Reshaping a nanobody interface on a clostridial DUF3343 protein

The target is a DUF3343 domain-containing protein from Clostridia, possibly a single domain of it. The site considered here spans a helix and a neighbouring strand, and mixes charged and hydrophobic side chains.

Target sequence: MNRLIIKVGSVTFALKARDILSARNIRSFVRKTPNPSKGEGCGYSLVVPNATESVIGVLRLSGIEILETQWEK

The starting binder is a 118-residue nanobody: QVQLVETGGGLVQPGGSLKLSCAASGSISSFSLLGWYRQAPGKQRELVATMDSRGITVSEDSVKGRFTISRDNAKNTVYLQMNSLKPEDTAVYYCNAQRLNGRIIQYWGQGTQVTVSS

In silico complex, binder last:
């Protein structure tokens, strides 16, 4: 199954996003984003196995800014 | 380039219903997310409801049970059925479509006014 990779602006946002999904029984993991594109220091992503794109809506309703998304095998 | 055009807005009494339509100039089956946002006077634009490519929907808590997003791929049209309307639903409603593959690409309609007033 493909995994949805959701790039966010900080580890704080990544951890908050994970907690939001956990409250909805959606398993996810935080990892460091390779090759950060901004001068903000660290890039972090939320990895959501077996996701649908609807998880983006869940995060946006909770105020999480999504920078990029990528499907990963 | 995809164009989105909303219709169906208007003035309605509290408790009433409206159905918004969003006609797309191209295929909507290729979008990762289809959705409706709204912006009330003096407020920021907020997500109301969204539907993903598998048909799974997510909606704001204040509209759950009252608003239903749907689509007709053959007509390249997205709908928002709004029931049990309240004065706080008064806003400009915007259709939105997104592709989520690397860079996020969004398309917006120009909006349709919904006014709920007695």
């Amino acid at each position: 199954m493909n995994r949805l990779i959701i790039k966010v602006g900080s580890v704080t946002f990544a951890l908050k996003a994970r907690d939001i999904l956990s409250a909805r029984n959606i398993r996810s993991f935080v990892r460091k984003t390779p090759n950060p594109s901004k001068g903000e220091g660290c890039g972090y992503s939320l990895v959501v196995p077996n996701a649908t794109e609807s998880v983006i809506g869940v995060l946006r309703l909770s105020g999480i800014e999504i920078l990029e998304t990528q499907w990963e095998k | 380039q995809v164009q989105l055009v909303e219709t169906g807005g208007g003035l309605v009494q509290p408790g009433g219903s409206l159905k918004l339509s969003c006609a797309a100039s191209g295929s909507i089956s290729s979008f990762s997310l289809l959705g409706w946002y709204r912006q009330a006077p003096g407020k920021q634009r907020e997500l109301v409801a969204t539907m993903d490519s598998r048909g799974i929907t997510v909606s704001e808590d204040s509209v759950k049970g009252r608003f239903t997003i749907s689509r007709d791929n053959a007509k390249n049209t997205v709908y928002l059925q709004m029931n049990s309307l309240k004065p706080e639903d008064t806003a400009v409603y915007y259709c939105n479509a997104q592709r989520l593959n690397g860079r996020i690409i969004q398309y917006w309609g120009q909006g349709t006014q919904v006014t709920v007033s007695s």

All structures and effects on binding described here are computed, not measured. Numbering is sequential along each chain and follows no antibody scheme. Every swap is in the binder and is made on the template, the best design so far.

The first trial makes two CDR3 swaps, Q98E and G102R, and the predicted hold on the target is tighter. Binder Q98 hydrogen-bonds to target R60, whereas E98 forms a salt bridge with it. R102 loses the glycine's backbone bond to target T69, but the backbone of binder N101 now bonds to that residue. The charge pair is a plausible source of the gain, although neither swap is tested alone. Both enter the template.

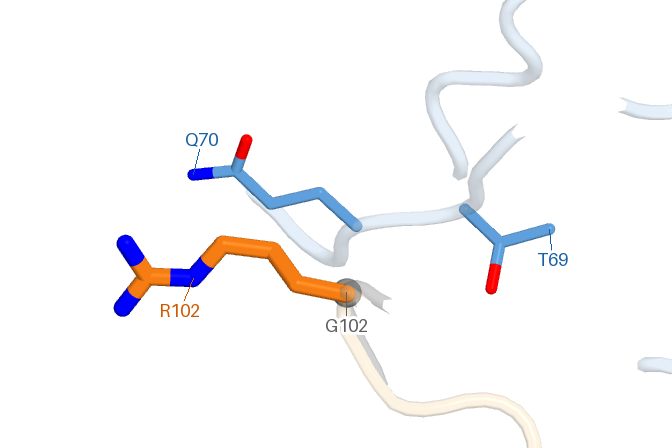
G102R beside target T69 and Q70, with the old side chain in gray, the new in orange and the target in blue. In every panel, a dashed line is a polar contact in that particular model; the description keeps to bonds found in a majority of the models.

For S32A in CDR1 with S53P in CDR2, the short version is that much worse binding is expected. Both serines meet target E53, S32 by packing and S53 through a hydrogen bond, and the variant has no reliable placement. Losing the hydroxyls, or constraining the loop with proline, may be responsible.

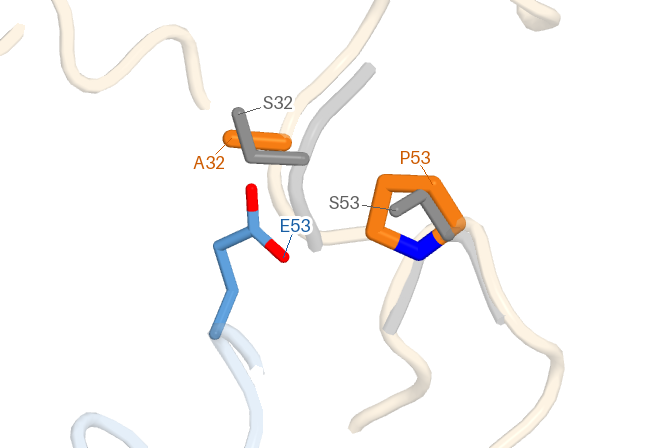
S53P and S32A near target E53.

Combining L33F in CDR1 with D52L and S59T in CDR2 comes down to far poorer predicted binding. Binder L33 rests against target E53 and I56, D52 hydrogen-bonds to target T52 and the S54 backbone, and S59 grazes target L61. The new contacts are uncertain, but leucine cannot make the aspartate's bonds, and phenylalanine may crowd the helix.

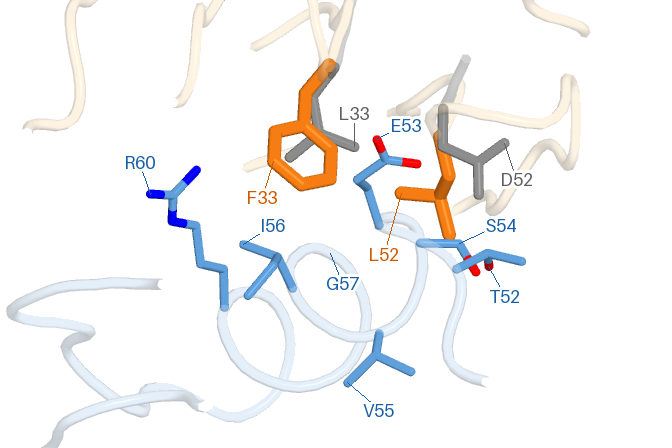
D52L and L33F laid onto the template's pose, beside target T52, E53, S54 and I56.

The modelled interaction of the D52E, S53I and I104V variant loses a great deal of strength against the template. No convincing complex forms. Glutamate reaches further than D52, perhaps worsening repulsion from target E53, while isoleucine removes the hydroxyl bonded to that residue. The effect of shortening CDR3 residue I104, which lies against target I66 and E68, cannot be separated here.

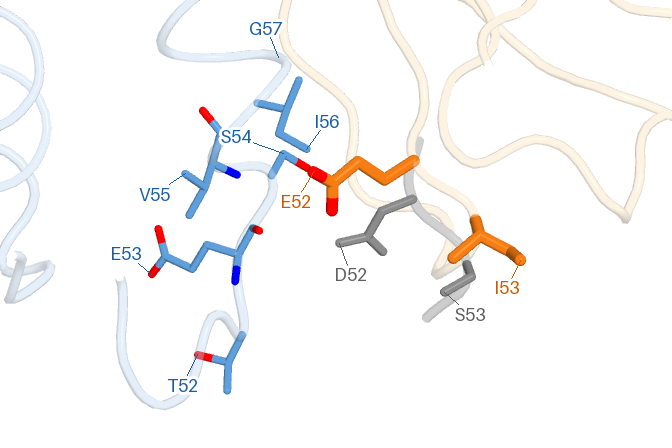
D52E and S53I beside target T52, E53 and S54.

With R54K and V58I in CDR2 and L100M in CDR3, the binder is predicted to grip far worse. In the template, R54 touches target T52, binder V58 meets target S54, V58 and L61, and L100 covers target E53 and I56. These conservative swaps leave the binding mode unresolved, which suggests that exact shape matters along the helix.

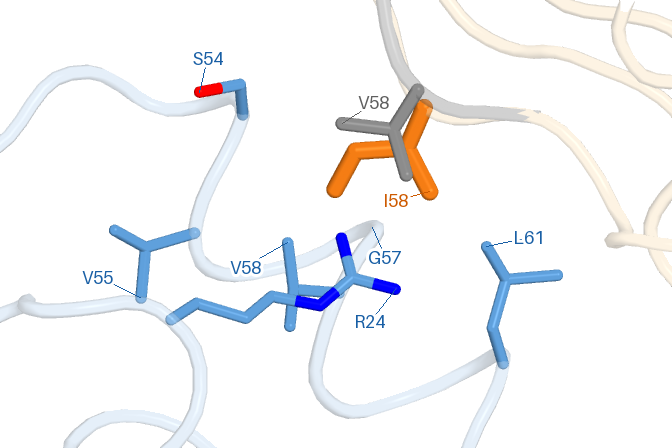
V58I laid onto the template's pose, facing target S54, V58 and L61.

The next change is E98A, N101Y and R102S, all in CDR3, and the computed hold is much looser. Alanine cannot keep the salt bridge to target R60. The other swaps alter the turn where binder N101 bonds to target T69 and R102 brushes the strand. With no dependable structure, the missing charge pair is only a likely contributor.

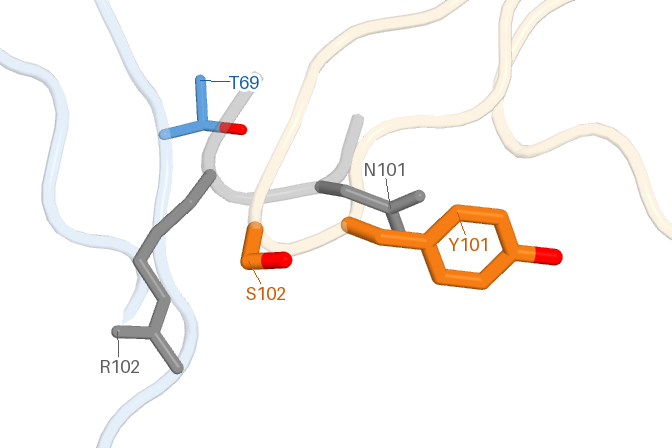
R102S and N101Y laid onto the template's pose, near target T69.

In short, S32H with S59E is expected to bind much worse. Binder S32 sits against target E53, where histidine may be too bulky, and S59E puts a charge near the target's hydrophobic L61. Neither explanation can be checked, because the variant finds no well-defined position.

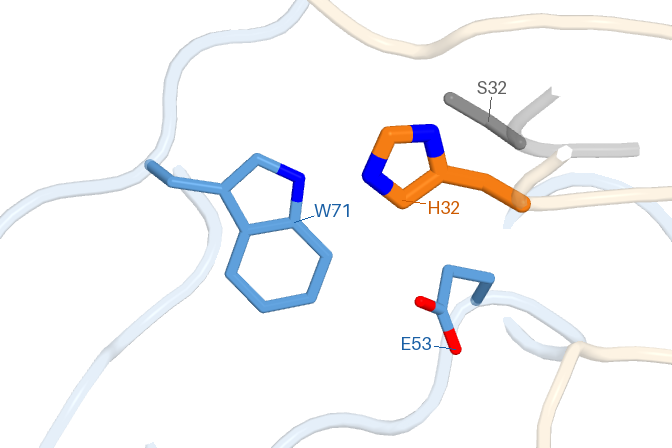
S32H with target E53 and W71.

The bottom line on L33P with I104V is poorer predicted binding. P33 keeps the leucine's contact with target I56 but loses E53, while V104 adds packing and a backbone hydrogen bond with target L67. Binder S32 and the S53 backbone gain bonds to target E53, and framework L47 reaches target R60. Against this, binder D52 loses its bond to target T52 and its packing on S54. These mixed changes do not clearly explain the decline.

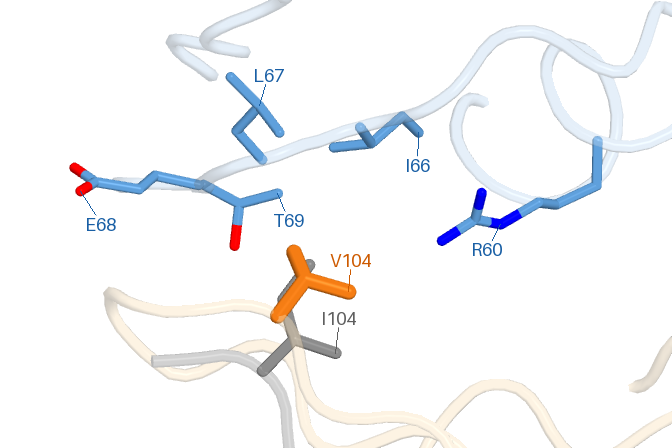
I104V beside target I66, L67 and E68.

The R54L and R102D variant makes a modelled interaction far weaker than the template's. It gives up two arginines, one touching target T52 and one skimming target E68 and T69, and cannot be placed with confidence. An aspartate near the acidic E68 may be repelled.

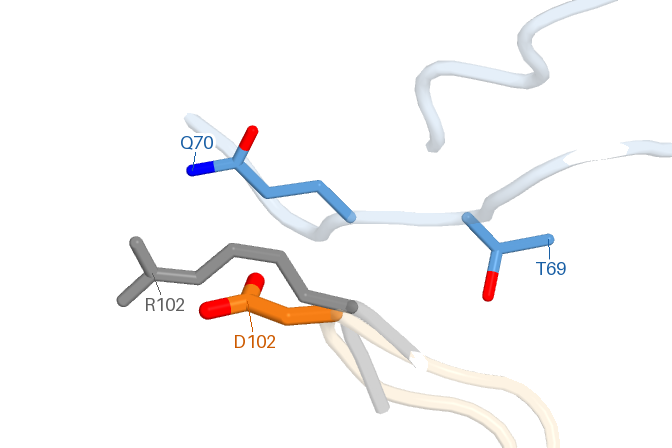
R102D near target T69 and Q70.

With R54Y and R102L, the binder is expected to grip the target worse. Tyrosine preserves the contact with target T52, and L102 gains a backbone bond to target T69 and packing against Q70. The contacts therefore do not account for the loss, though removing two positive charges near acidic target residues could matter.

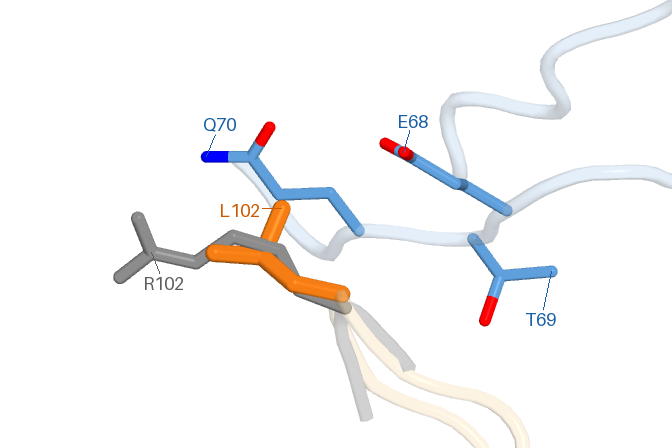
R102L beside target E68, T69 and Q70.

Changing three consecutive CDR2 residues, through D52T, S53W and R54L, leaves the predicted hold much looser. The original residues fit against target T52, E53 and S54 with several hydrogen bonds, while the variant has no settled binding mode. A large indole in place of serine, together with the loss of the carboxylate, probably disrupts this polar patch.

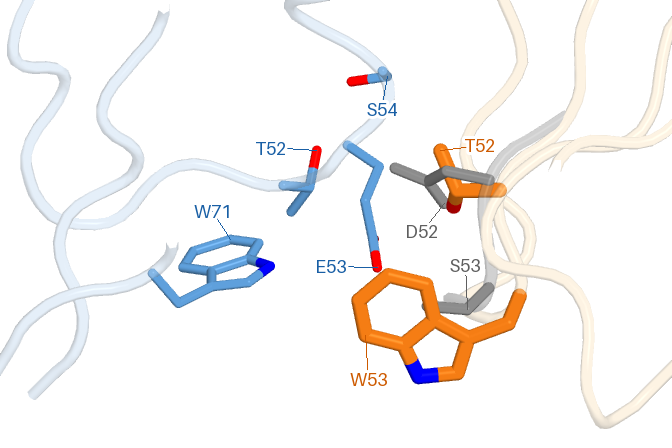
D52T and S53W laid onto the template's pose, with target T52, E53, S54 and W71.

For L33P, N101G and I104V, the brief answer is better predicted binding. P33 again keeps only target I56, V104 again bonds to the target L67 backbone, and the same shifts occur along the helix. Where N101 made one bond to target T69, G101 makes two, one of them backbone to backbone. N101G is the only difference from the unfavourable L33P and I104V pair, so it earns the credit in this background, perhaps because glycine lets the turn align with the strand. All three swaps join the template.

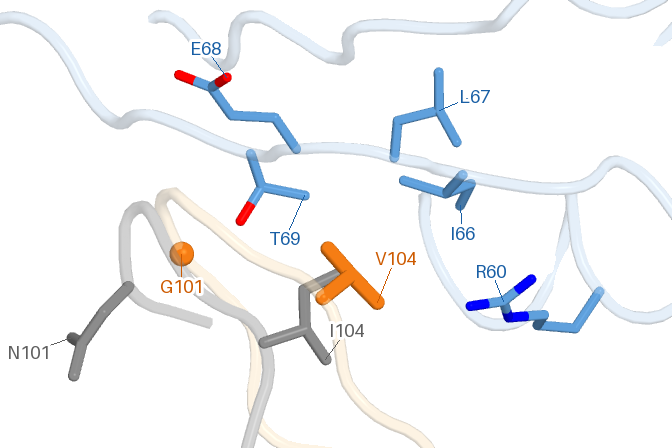
I104V and N101G along target I66, L67, E68 and T69.

P33Y in CDR1 with I56Y in CDR2 amounts to far poorer computed binding. Binder P33 contacts target I56, and binder I56 contacts target S54. No trustworthy arrangement emerges for the tyrosines, whose rings may not fit so close to the helix.

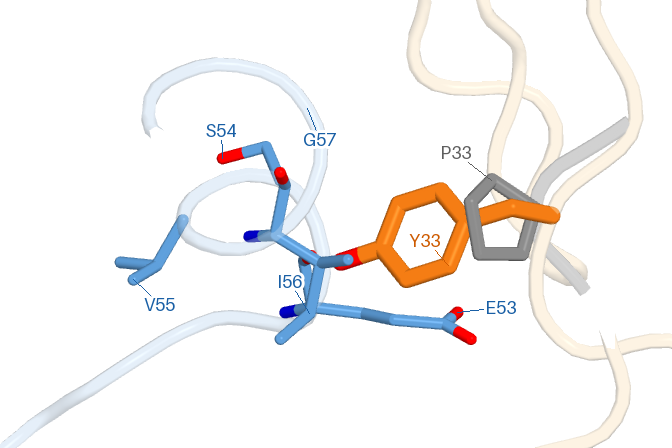
P33Y laid onto the template's pose, beside target E53, S54 and I56.

The D52T and V104A variant is predicted to lose much of the template's strength. Its contacts are undetermined. Threonine may fail to reproduce the bond from D52 to the target S54 backbone, and alanine offers less surface than valine to target I66, L67 and E68.

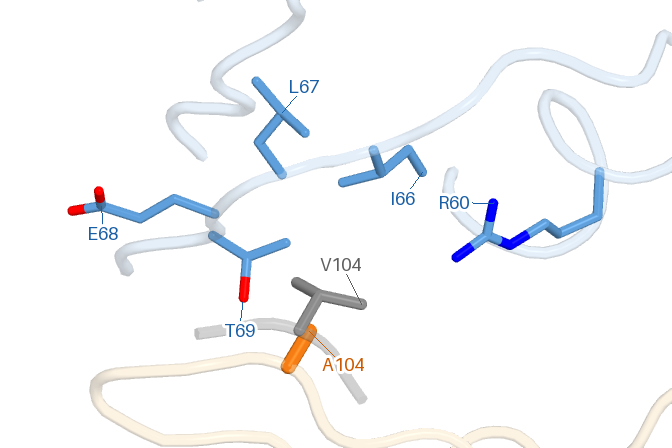
V104A laid onto the template's pose, near target I66, L67 and E68.

With S32R, R54S and V104E, the modelled grip is far worse. The swaps replace a small hydrogen-bonding partner of target E53, shorten the side chain touching target T52, and put an acid beside target I66, L67 and E68. That last environment seems ill suited to a negative charge, but the complex is too uncertain to single out a cause.

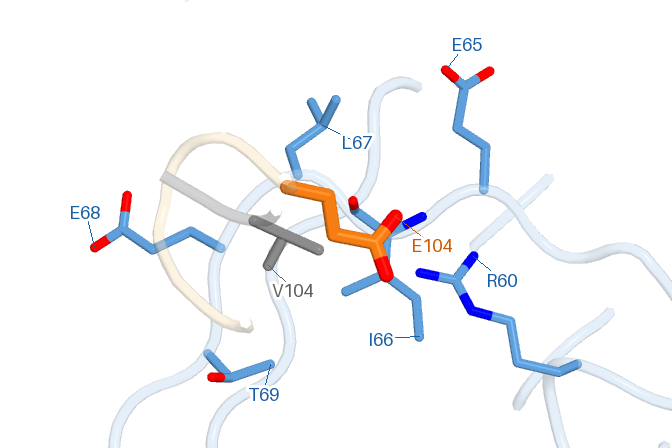
V104E laid onto the template's pose, near target R60, I66, L67 and E68.

The next trial pairs S32G in CDR1 with R103P in CDR3, and the predicted hold is tighter. G32 gives up the hydrogen bond to target E53, and P103, like the arginine before it, only grazes the strand. The gains lie elsewhere: binder T50 meets target G57, L100 packs against target E53, and R102 bonds to target Q70. Meanwhile L100 loses target T69 and V104 loses target I66. The benefit may come indirectly from altered loop shape, and both swaps are kept.

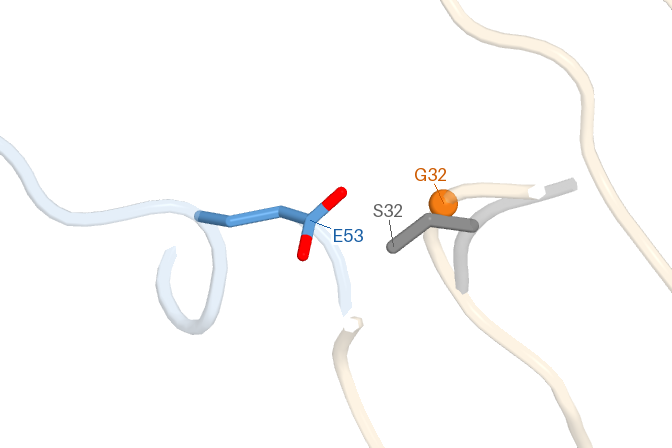
S32G beside target E53.

Put briefly, V58K with L100S is expected to bind much worse. Binder V58 lies against target G57, V58 and L61, and L100 against target E53 and I56. The variant lacks a credible docked position, plausibly because a charge and a small polar group replace two hydrophobic contacts with the helix.

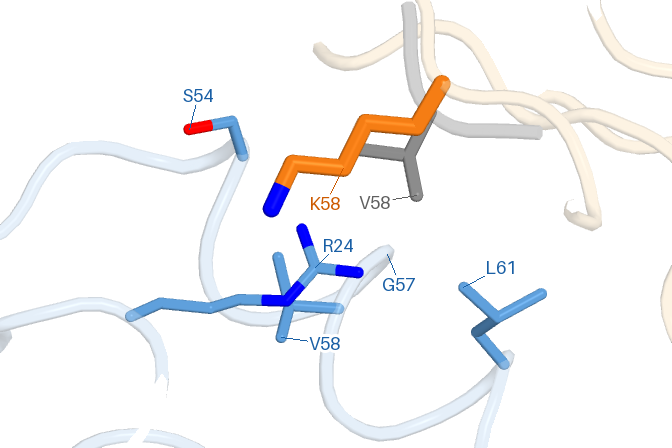
V58K laid onto the template's pose, facing target G57, V58 and L61.

The upshot of E98N with V104P is far poorer predicted binding. Although no reliable complex is available, the chemistry suggests two causes. Neutral asparagine cannot form the salt bridge with target R60, and proline lacks the amide hydrogen that V104 may use to pair with the target L67 backbone.

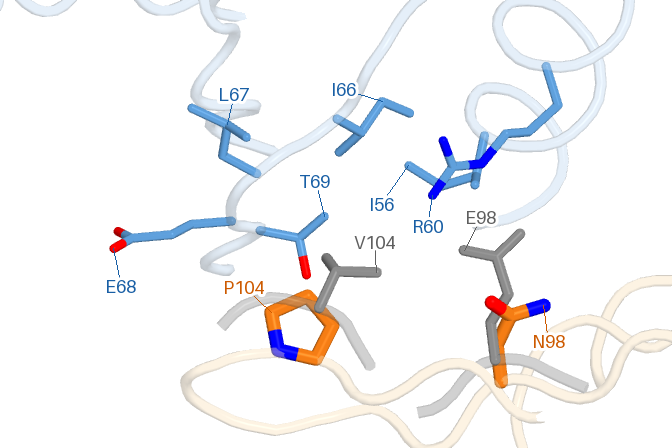
V104P and E98N laid onto the template's pose, with target R60, L67 and E68.

The best design overall carries S32G, L33P, Q98E, N101G, G102R, R103P and I104V. It is predicted to bind far better than the start, and its interface is modelled with confidence.

Final sequence: QVQLVETGGGLVQPGGSLKLSCAASGSISSFGPLGWYRQAPGKQRELVATMDSRGITVSEDSVKGRFTISRDNAKNTVYLQMNSLKPEDTAVYYCNAERLGRPVIQYWGQGTQVTVSS

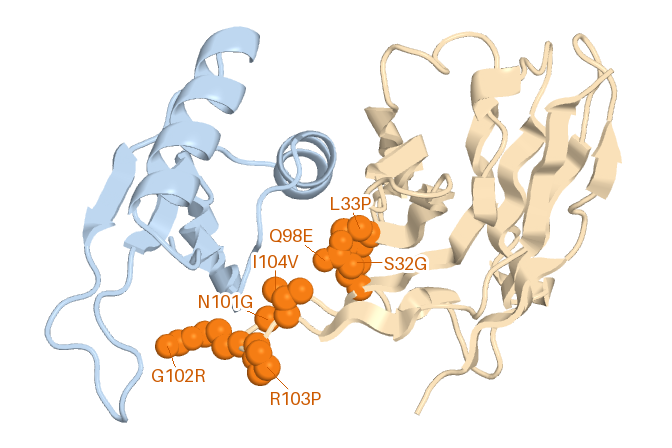
The whole final complex, with the target in pale blue, the binder in pale orange and side chains that differ from the start as orange spheres.

The predictions favor a binder that engages both helix and strand. On the helix, they favor an acid at binder position 98 opposite target R60, with compact nonpolar residues nearby: P33 and L100 against target I56, and L47 and V58 against target L61. Small polar residues, D52 and S53, supply hydrogen bonds to the target S54 backbone and E53. Every variant replacing either fares far worse, even though D52 sits near a like charge.

Along the strand, the favored contacts run largely through the backbone, with glycine at binder position 101 pairing with target T69 and valine at 104 with target L67. The P33 and V104 pair is favored only once that glycine is present. In the final design, which also has G32 and P103, R102 adds a salt bridge to target E68 and a hydrogen bond to Q70.

Because the swaps come in groups, the cautions are less certain for any single position. The predictions disfavor bulky residues at binder positions 32, 33, 53 and 56, replacement of the arginines at 54 and 102, loss of the acid at 98, charged or polar residues at 58 and 100, and alanine, glutamate or proline at 104.